# Fitting an antibody Fv to the charged helices of TraY

The relaxosome protein TraY from Vibrio ichthyoenteri poses a problem of mixed chemistry. The site combines an acidic helical stretch, exposed hydrophobic side chains and a cluster of lysines and arginines, so a binder must accommodate both charges around a nonpolar patch.

Target sequence, possibly a single domain: MIPTTGTRYTEDMTTYRQINVALSRDYVETLNNAATCSYRSLRSETTLRIEDYLGSFDGRLTDEIDEFIFLKKDIGTYITCSLTKETNENLNRLVSKINDRREKPTSKSIIAGCCLAYHLTKYLVIGCKGFKQ

Starting Fv: VH: DVQLQESGPSLVKPSQTLSLTCSVTGDLVSHRIWSWIRKFPGNRLEYMGYVNPTGGTAYNPSLKSRISITRDTSKNQYYLDLNSVTTEDTATYYCANLMGIYWGQGTLVTVSA VL: DIVLTQSPATLSVTPGNSVSLSCRASQSVDDYFHWYQQKSHESPRLLIKYIKTLQSGIPSRFSGSGSGTDFTLSINSVETEDFGMYFCQQLDIGNTTFGGGTKLEIK

Backbone model:
């Protein structure tokens, strides 16, 4: 396999972490539309939105994410994507903060799906006409 | 600093549609799950239903044939329509977010001839 | 339908004493279980979310416990501002319900 040119990071497979993202049924059509509008695969659209959400993670839980965790009861699809090591670590921190206050832990895949759903409410299409919801 | 305010008629005749508006400030109606709850005489609370950011809804099964919850993102409002009301629908109606952190003041709606 | 049964319906207490309010579910519920306070002429106020997590701004004399079908709200050293109605709630898509309430009143 020939490494891609340009960066050391793209050649180091151990710096990516594969995760499953469990997305609520209510957001499946929204994700499909976002991917279509931006000419990305579902995997690429999911990855970009989770990377964008967690890049701004300041360690503080918001009330909105609690509401999106409620939607975990009706999962409509799973998307496998690969996160950078840094984003995966931020996701693990978010998972810990959410679960420290819960009797039943919520899985990483569900919390990642909540991040995706939340981002879809804020940014209808990344890179398409600059729409913000 | 999220604030909610119910508005609509305080008196509705039997068989008519009760229509209420919740005006939201401090957040966008498209960003949260928004609920309607009512309190009957005698202090009983009933959860009526919600609308989510994609416009999807879930309703109390006892109301499902008569209830509609909608939103208008351009006005930053969401709405309750309850069809075919009877005197048993007399209650104080509240708007709130799903997690119950923010509530409106409530509006008493009386259904009488 | 999940029925939440609160007991007692009325609880009389002298300020300074501690009390516990019960809520029983007709079937096992998830940890989407909350407690609310409502005083006369006010909107409900969230006290406890996820069975035991104290909402921001709520005094530490309030606490929640329980699992499955049996849940308890405890108030350590009741203060005069604590009198009013208390409701339990469970959240489920299309099946969210409240308990019938417990009135906490001065003895």
């Amino acid at each position: 396999m020939i490494p891609t040119t340009g960066t050391r990071y793209t050649e180091d497979m151990t710096t990516y972490r594969q995760i499953n993202v469990a997305l609520s049924r209510d957001y499946v059509e929204t994700l499909n539309n976002a991917a279509t509008c931006s000419y990305r695969s579902l995997r690429s659209e999911t990855t970009l939105r989770i990377e964008d959400y967690l890049g701004s993670f300041d360690g503080r839980l918001t009330d909105e994410i609690d509401e999106f965790i409620f939607l975990k009861k009706d999962i409509g699809t799973y998307i496998t994507c690969s996160l950078t090591k840094e984003t995966n670590e931020n996701l693990n921190r978010l998972v810990s903060k959410i679960n420290d206050r819960r009797e039943k832990p919520t899985s990483k895949s569900i919390i990642a799906g909540c991040c995706l759903a939340y981002h879809l409410t804020k940014y209808l299409v990344i890179g398409c006409k600059g729409f913000k919801q | 600093d999220v604030q909610l305010q119910e508005s609509g008629p305080s008196l509705v005749k039997p068989s008519q549609t009760l229509s209420l508006t919740c005006s939201v400030t401090g957040d966008l109606v498209s960003h949260r799950i928004w609920s309607w709850i009512r309190k009957f005489p005698g202090n009983r609370l009933e959860y009526m239903g919600y609308v989510n950011p994609t416009g999807g809804t879930a309703y109390n099964p006892s109301l499902k044939s008569r209830i509609s919850i909608t939103r208008d993102t351009s006005k930053n409002q969401y709405y309750l329509d309850l069809n075919s009301v009877t005197t048993e629908d007399t209650a104080t109606y509240y708007c709130a977010n799903l997690m119950g952190i923010y509530w409106g003041q409530g509006t008493l709606v009386t259904v009488s001839a | 339908d999940i029925v939440l049964t609160q007991s007692p319906a009325t609880l009389s207490v002298t300020p300074g004493n501690s009390v516990s309010l019960s809520c029983r579910a007709s079937q096992s519920v998830d940890d989407y279980f909350h407690w609310y306070q409502q005083k006369s002429h006010e909107s409900p106020r969230l006290l406890i979310k996820y069975i035991k997590t104290l909402q921001s701004g709520i005094p530490s004399r309030f606490s929640g416990s329980g699992s499955g079908t049996d849940f308890t709200l405890s108030i350590n050293s009741v203060e005069t501002e604590d009198f009013g109605m208390y409701f339990c709630q469970q959240l489920d898509i299309g099946n969210t319900t409240f308990g019938g309430g417990t009135k906490l009143e001065i003895k």

All structures, and all reported gains, losses and neutral effects, are computational estimates rather than measurements. Numbering is sequential along each chain. Binder residues are labelled heavy-chain or light-chain, and unlabelled residues belong to the target. Each candidate is built on the baseline, the best design so far, and its mutations carry forward only if it beats that baseline.

## Heavy-chain M99Y and I101L

In CDR-H3, heavy-chain Met99 lies against Asp66 and Glu67, and heavy-chain Ile101 against Asp63. With M99Y and I101L, predicted binding is at parity with the baseline. The tyrosine keeps both partners and adds a backbone hydrogen bond to Glu67, while the leucine makes no steady contact. Small gains and losses may cancel.

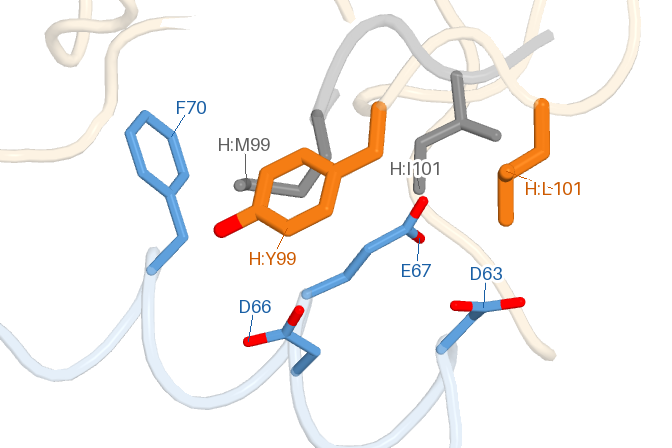
Heavy-chain M99Y and I101L near Asp63, Asp66, Glu67 and Phe70, with old side chains gray, new ones orange and target residues blue. The close-ups each come from a single predicted structure, whose polar contacts are dashed; the description keeps to bonds found in a majority of the models.

## Light-chain D30T and Y50Q

Light-chain Asp30 forms a salt bridge with Lys104, and light-chain Tyr50 rests on Asp66 and Arg102. Modelling D30T with Y50Q suggests poorer binding. The threonine has no stable partner and the glutamine only grazes the target. Losing either the charge pair or the broad ring could account for this.

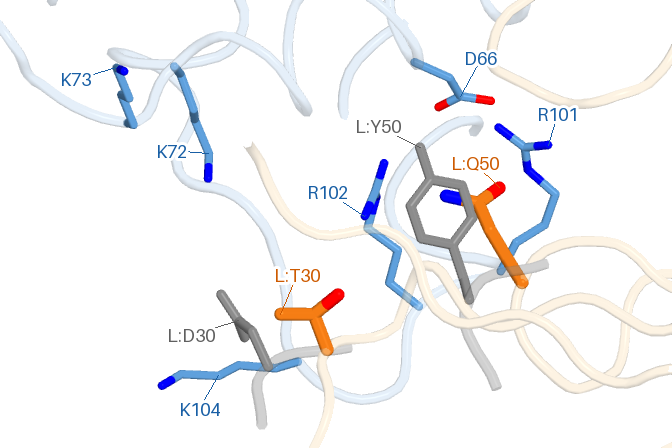
Light-chain Y50Q and D30T near Asp66, Arg102 and Lys104.

## Heavy-chain P53S and L98P

Heavy-chain Pro53 touches Thr121, and heavy-chain Leu98 spans Glu67 and Phe70. For the P53S and L98P variant, predicted affinity declines sharply. The serine adds a hydrogen bond to Tyr27, but the new proline retains only Phe70. Proline also restricts the backbone and may distort CDR-H3.

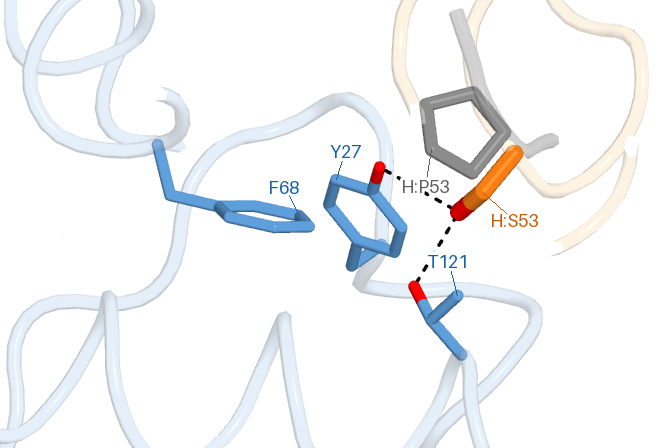
Heavy-chain P53S near Tyr27, Phe68 and Thr121.

## Heavy-chain R32K and L98Y

R32K replaces an arginine bridging Glu64 and Glu67, and L98Y replaces the leucine on Glu67 and Phe70. The computed call is that binding is far down. The lysine touches Glu67 but forms neither salt bridge, and the tyrosine contacts only Phe70. Charge alone may not substitute for arginine's long, forked side chain.

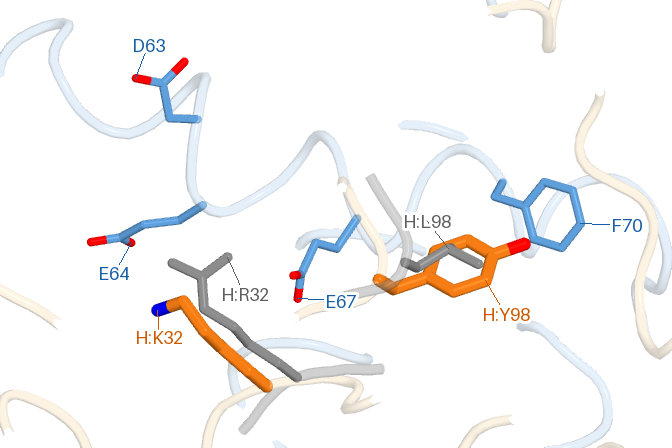
Heavy-chain L98Y and R32K near Glu64, Glu67 and Phe70.

## Heavy-chain H31Y and G56R

Heavy-chain His31 leans on Lys122, while heavy-chain Gly56 has no steady contact. With H31Y and G56R, the prediction is a gain, and this candidate becomes the baseline. The tyrosine stays on Lys122, the arginine forms a salt bridge with Asp26, and light-chain Asp30 now pairs with Lys73. The added bridge to Asp26 is a plausible cause, though neither mutation is tested alone.

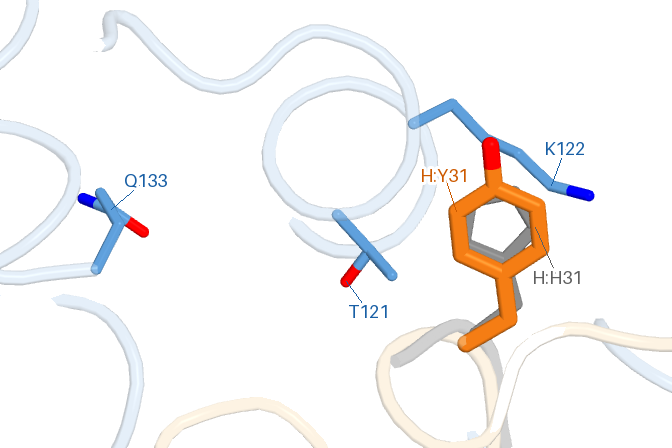
Heavy-chain H31Y near Thr121, Lys122 and Gln133.

## Light-chain D30Y and K52Q

Light-chain Asp30 pairs with Lys73, and light-chain Lys52 with Glu103. Modelling D30Y with K52Q suggests much poorer binding. The tyrosine settles against Lys104, and the glutamine merely brushes Arg101. Neutral side chains probably cannot repay the loss of both salt bridges.

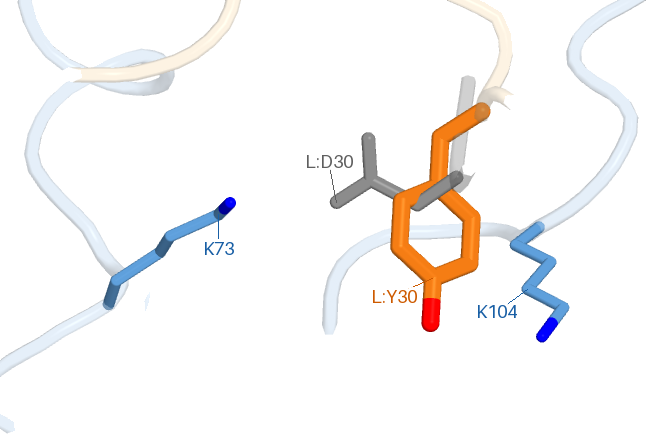
Light-chain D30Y near Lys73 and Lys104.

## Heavy-chain P53L and light-chain Y32I

Heavy-chain Pro53 sits against Phe68 and Thr121. Light-chain Tyr32 contacts Phe70, Lys72 and Lys73, and hydrogen-bonds to Arg102 and the backbone of Ile69 and Phe70. For the P53L and Y32I variant, predicted affinity declines. The leucine additionally reaches Tyr27, and the isoleucine keeps the packing without the hydrogen bonds. Heavy-chain Arg32 also loses Glu64, so several losses could contribute.

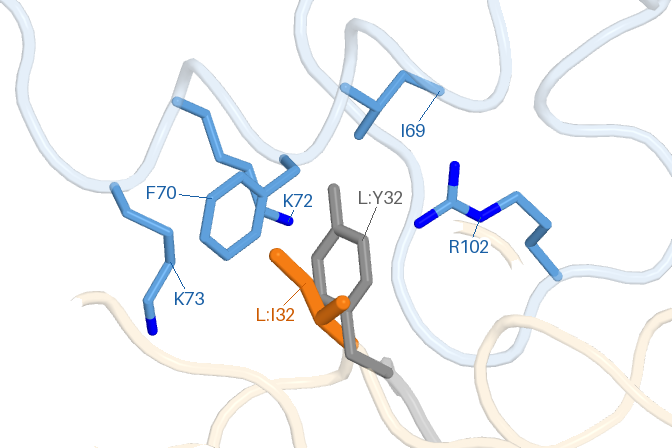
Light-chain Y32I near Ile69, Phe70, Lys72, Lys73 and Arg102.

## Heavy-chain Y31H and light-chain Y32W

Y31H restores histidine beside Lys122, and Y32W replaces the tyrosine bonded to the Ile69 and Phe70 backbone. The computed call is that binding is flat, so the baseline keeps both tyrosines. The histidine hydrogen-bonds to Lys122, while the tryptophan covers Ile69, Phe70, Lys73 and Arg102. Its larger ring may offset the missing hydrogen bonds, suggesting that they are not indispensable.

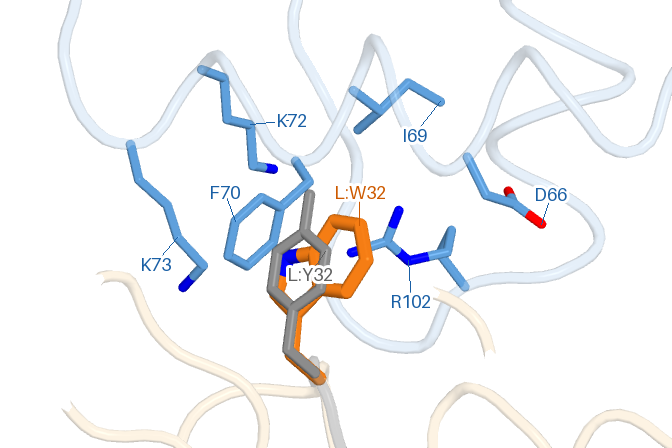
Light-chain Y32W near Ile69, Phe70, Lys73 and Arg102.

## Heavy-chain N97G and L98V

Heavy-chain Asn97 hydrogen-bonds to Glu67, beside the contacts of heavy-chain Leu98 with Glu67 and Phe70. With N97G and L98V, the prediction is a large loss relative to the baseline. The glycine makes no steady contact, and the shorter valine hardly reaches Glu67. Shrinking both probably leaves the middle of the helix poorly held.

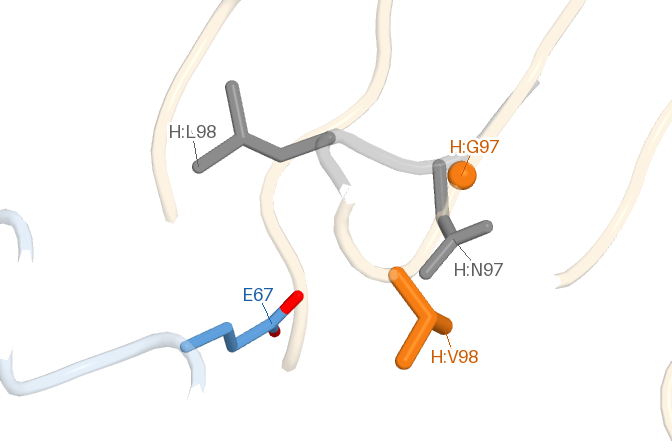
Heavy-chain L98V and N97G near Glu67, with the old binder laid onto the new pose.

## Heavy-chain P53W and M99Q

Heavy-chain Pro53 meets Phe68 and Thr121, and heavy-chain Met99 meets Glu67. Modelling P53W with M99Q suggests much poorer binding. The glutamine keeps Glu67, and the tryptophan spreads further, onto Tyr27, Glu67 and Leu71. Heavy-chain Arg32 loses Glu64, however, so the added bulk may unsettle neighbouring contacts.

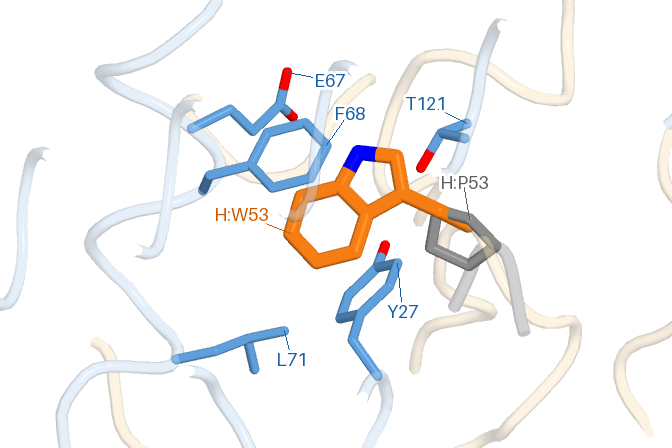
Heavy-chain P53W near Tyr27, Glu67, Phe68, Leu71 and Thr121.

## Heavy-chain I33K and light-chain K49E

Heavy-chain Ile33 touches Leu71 and makes a backbone hydrogen bond to Glu67, while light-chain Lys49, in the framework, pairs with Asp66. For the I33K and K49E variant, predicted affinity declines steeply. No reliable pose emerges, so its contacts are unknown. In the baseline's geometry, the mutations would put a charge against Leu71 and an acid beside Asp66, both likely unfavourable.

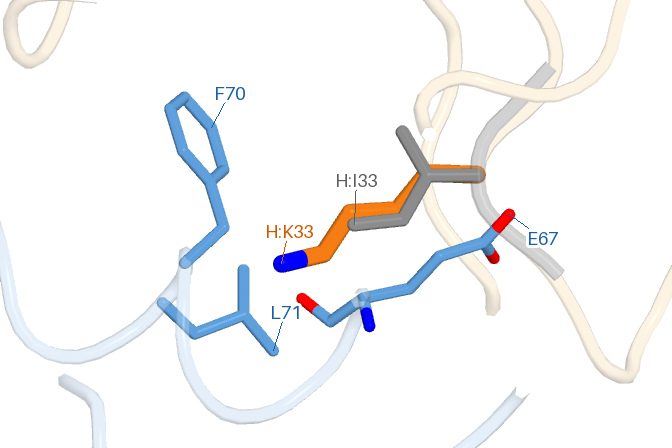
Heavy-chain I33K near Glu67, Phe70 and Leu71, with the variant laid onto the earlier design's pose.

## Heavy-chain R32F and light-chain D30E

Heavy-chain Arg32 bridges Glu64 and Glu67, and light-chain Asp30 pairs with Lys73. For R32F with D30E, the computed call is that binding is far down. The phenylalanine only rests on Glu67, while the glutamate switches to Lys104. Since the light chain retains a salt bridge, removing the arginine from the acidic patch seems the likelier cost.

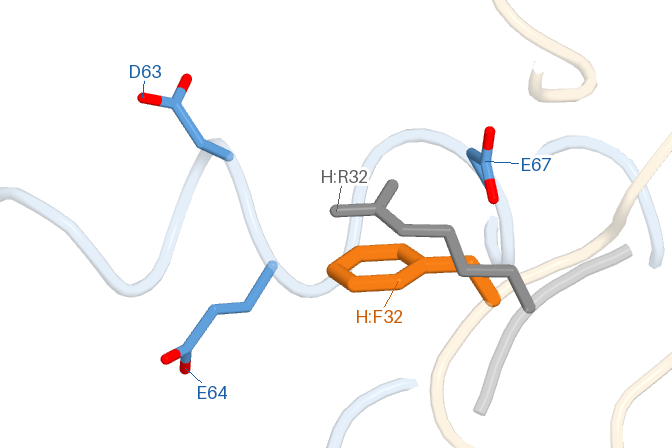
Heavy-chain R32F near Asp63, Glu64 and Glu67.

## Light-chain Y50W and L54Y

Light-chain Tyr50 lies against Asp66 and Arg102, whereas light-chain Leu54 has no steady contact. With Y50W and L54Y, predicted binding is at parity with the baseline. The tryptophan keeps both partners and adds Arg101, and the new tyrosine stays clear of the target. Either ring seems adequate at light-chain position 50.

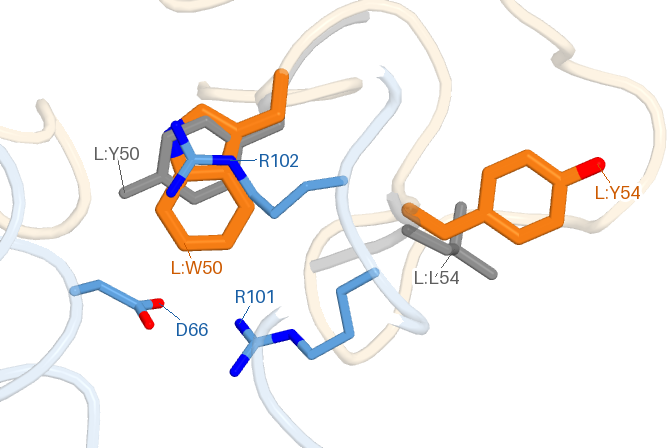
Light-chain Y50W and L54Y, with Asp66, Arg101 and Arg102.

## Light-chain Y32R and L91Y

Light-chain Tyr32 sits among Phe70, Lys72, Lys73 and Arg102, and light-chain Leu91 also touches Phe70. Modelling Y32R with L91Y suggests much poorer binding. Both replacements contact Phe70, but the arginine loses the tyrosine's hydrogen bonds and brings positive charge close to Lys73. Repulsion probably contributes, as may the lost bridge from heavy-chain Arg32 to Glu64.

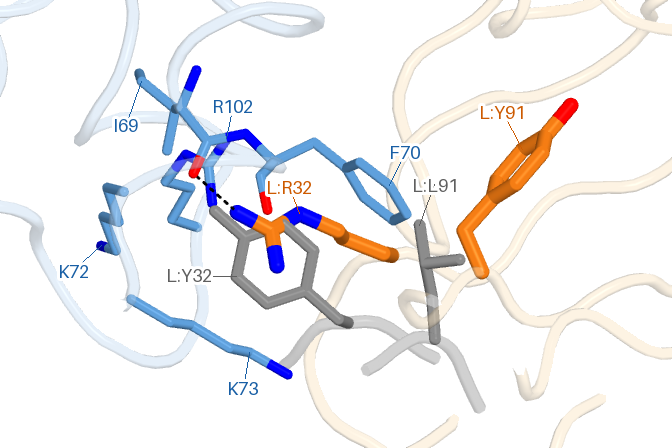
Light-chain Y32R and L91Y near Phe70, Lys72, Lys73 and Arg102.

## Heavy-chain R32H and Y50V

Heavy-chain Arg32 pairs with Glu64 and Glu67, and heavy-chain Tyr50 rests on Phe70. For the R32H and Y50V variant, predicted affinity declines sharply. The histidine offers only a hydrogen bond to Glu67, the valine loses Phe70, and heavy-chain Asn97 lets go of Glu67. Both charge pairing and hydrophobic cover appear to suffer.

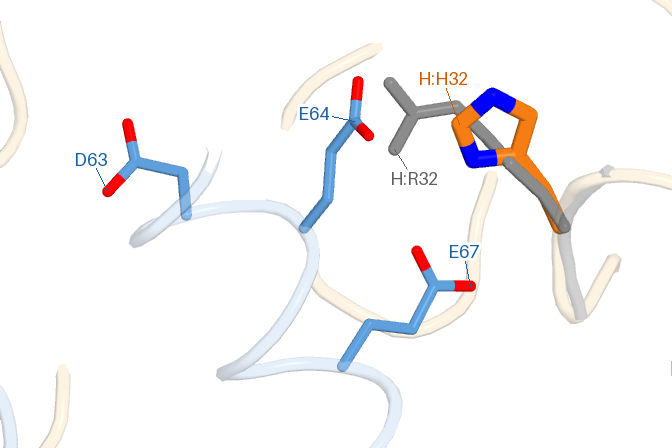
Heavy-chain R32H near Asp63, Glu64 and Glu67.

## Heavy-chain Y31F and light-chain I93P

Heavy-chain Tyr31 contacts Lys122, and light-chain Ile93 contacts Phe70 and Lys73. For Y31F with I93P, the computed call is that binding is far down. The phenylalanine keeps Lys122 and adds Thr121, the proline keeps only Phe70, and heavy-chain Arg32 loses Glu64. These changes do not clearly explain so large a drop, though proline may reshape CDR-L3.

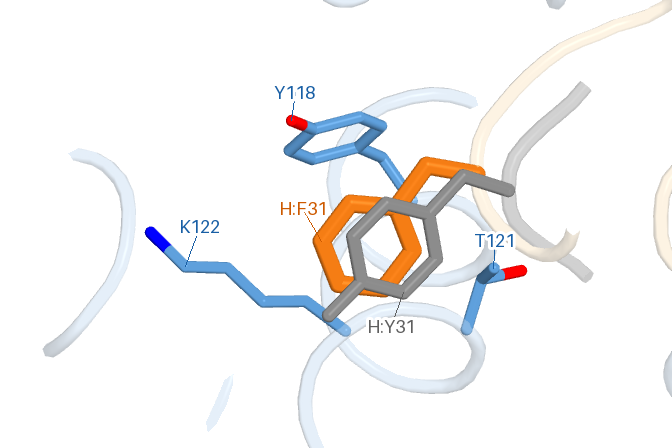
Heavy-chain Y31F near Tyr118, Thr121 and Lys122.

## Heavy-chain I33F and light-chain L54V

Heavy-chain Ile33 touches Leu71 and bonds through its backbone to Glu67, while light-chain Leu54 has no steady partner. With I33F and L54V, the prediction is a gain, and this candidate becomes the baseline. The phenylalanine keeps the hydrogen bond and lies across Glu67, Phe70 and Leu71, while the valine stays off the target. Fuller cover of the hydrophobic patch is the likely reason, although the mutations are not separated.

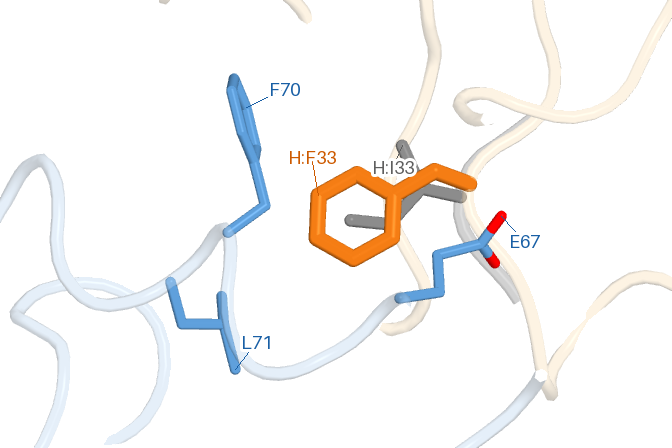
Heavy-chain I33F near Glu67, Phe70 and Leu71.

## The resulting design

The best design carries heavy-chain H31Y, I33F and G56R with light-chain L54V. Its modelled interface is confident, and it is predicted to bind far better than the starting Fv.

Final sequence: VH: DVQLQESGPSLVKPSQTLSLTCSVTGDLVSYRFWSWIRKFPGNRLEYMGYVNPTGRTAYNPSLKSRISITRDTSKNQYYLDLNSVTTEDTATYYCANLMGIYWGQGTLVTVSA VL: DIVLTQSPATLSVTPGNSVSLSCRASQSVDDYFHWYQQKSHESPRLLIKYIKTVQSGIPSRFSGSGSGTDFTLSINSVETEDFGMYFCQQLDIGNTTFGGGTKLEIK

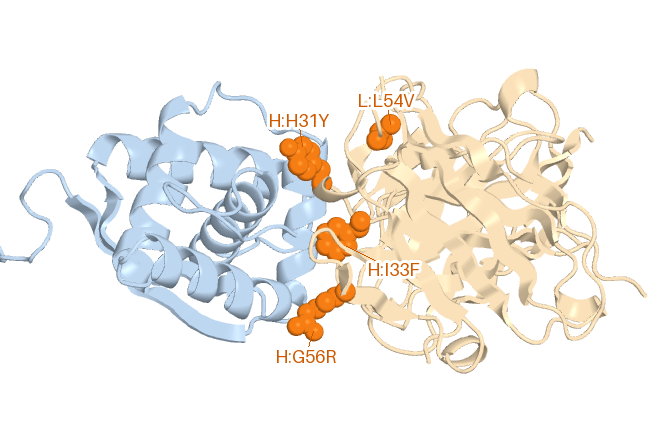
The final complex, with the target pale blue, the binder pale orange and side chains that differ from the start as orange spheres.

## What TraY wants from a binder

The predictions favor a hydrophobic centre ringed by complementary charges, although paired mutations leave each position's role an inference. Around Phe70 and Leu71, they favor heavy-chain Phe33, Tyr50 and Leu98, supported by light-chain Leu91 and Ile93. Tyrosine or tryptophan suits light-chain positions 32 and 50.

On the acidic side, they favor heavy-chain Arg32, which pairs with Asp63 and Glu64 in the final model, along with heavy-chain Arg56 for Asp26 and heavy-chain Asn97 for Glu67. Light-chain Lys49 and Lys52 answer Asp66 and Glu103. Facing Lys73 and Arg102, the predictions favor keeping the light-chain aspartates at positions 30, 31 and 92.

Every candidate that replaces heavy-chain Arg32, Pro53 or Leu98 is predicted to bind less well. The predictions also argue against removing salt bridges, placing like charges beside Asp66 or Lys73, and putting proline into the CDR3 positions that touch Phe70.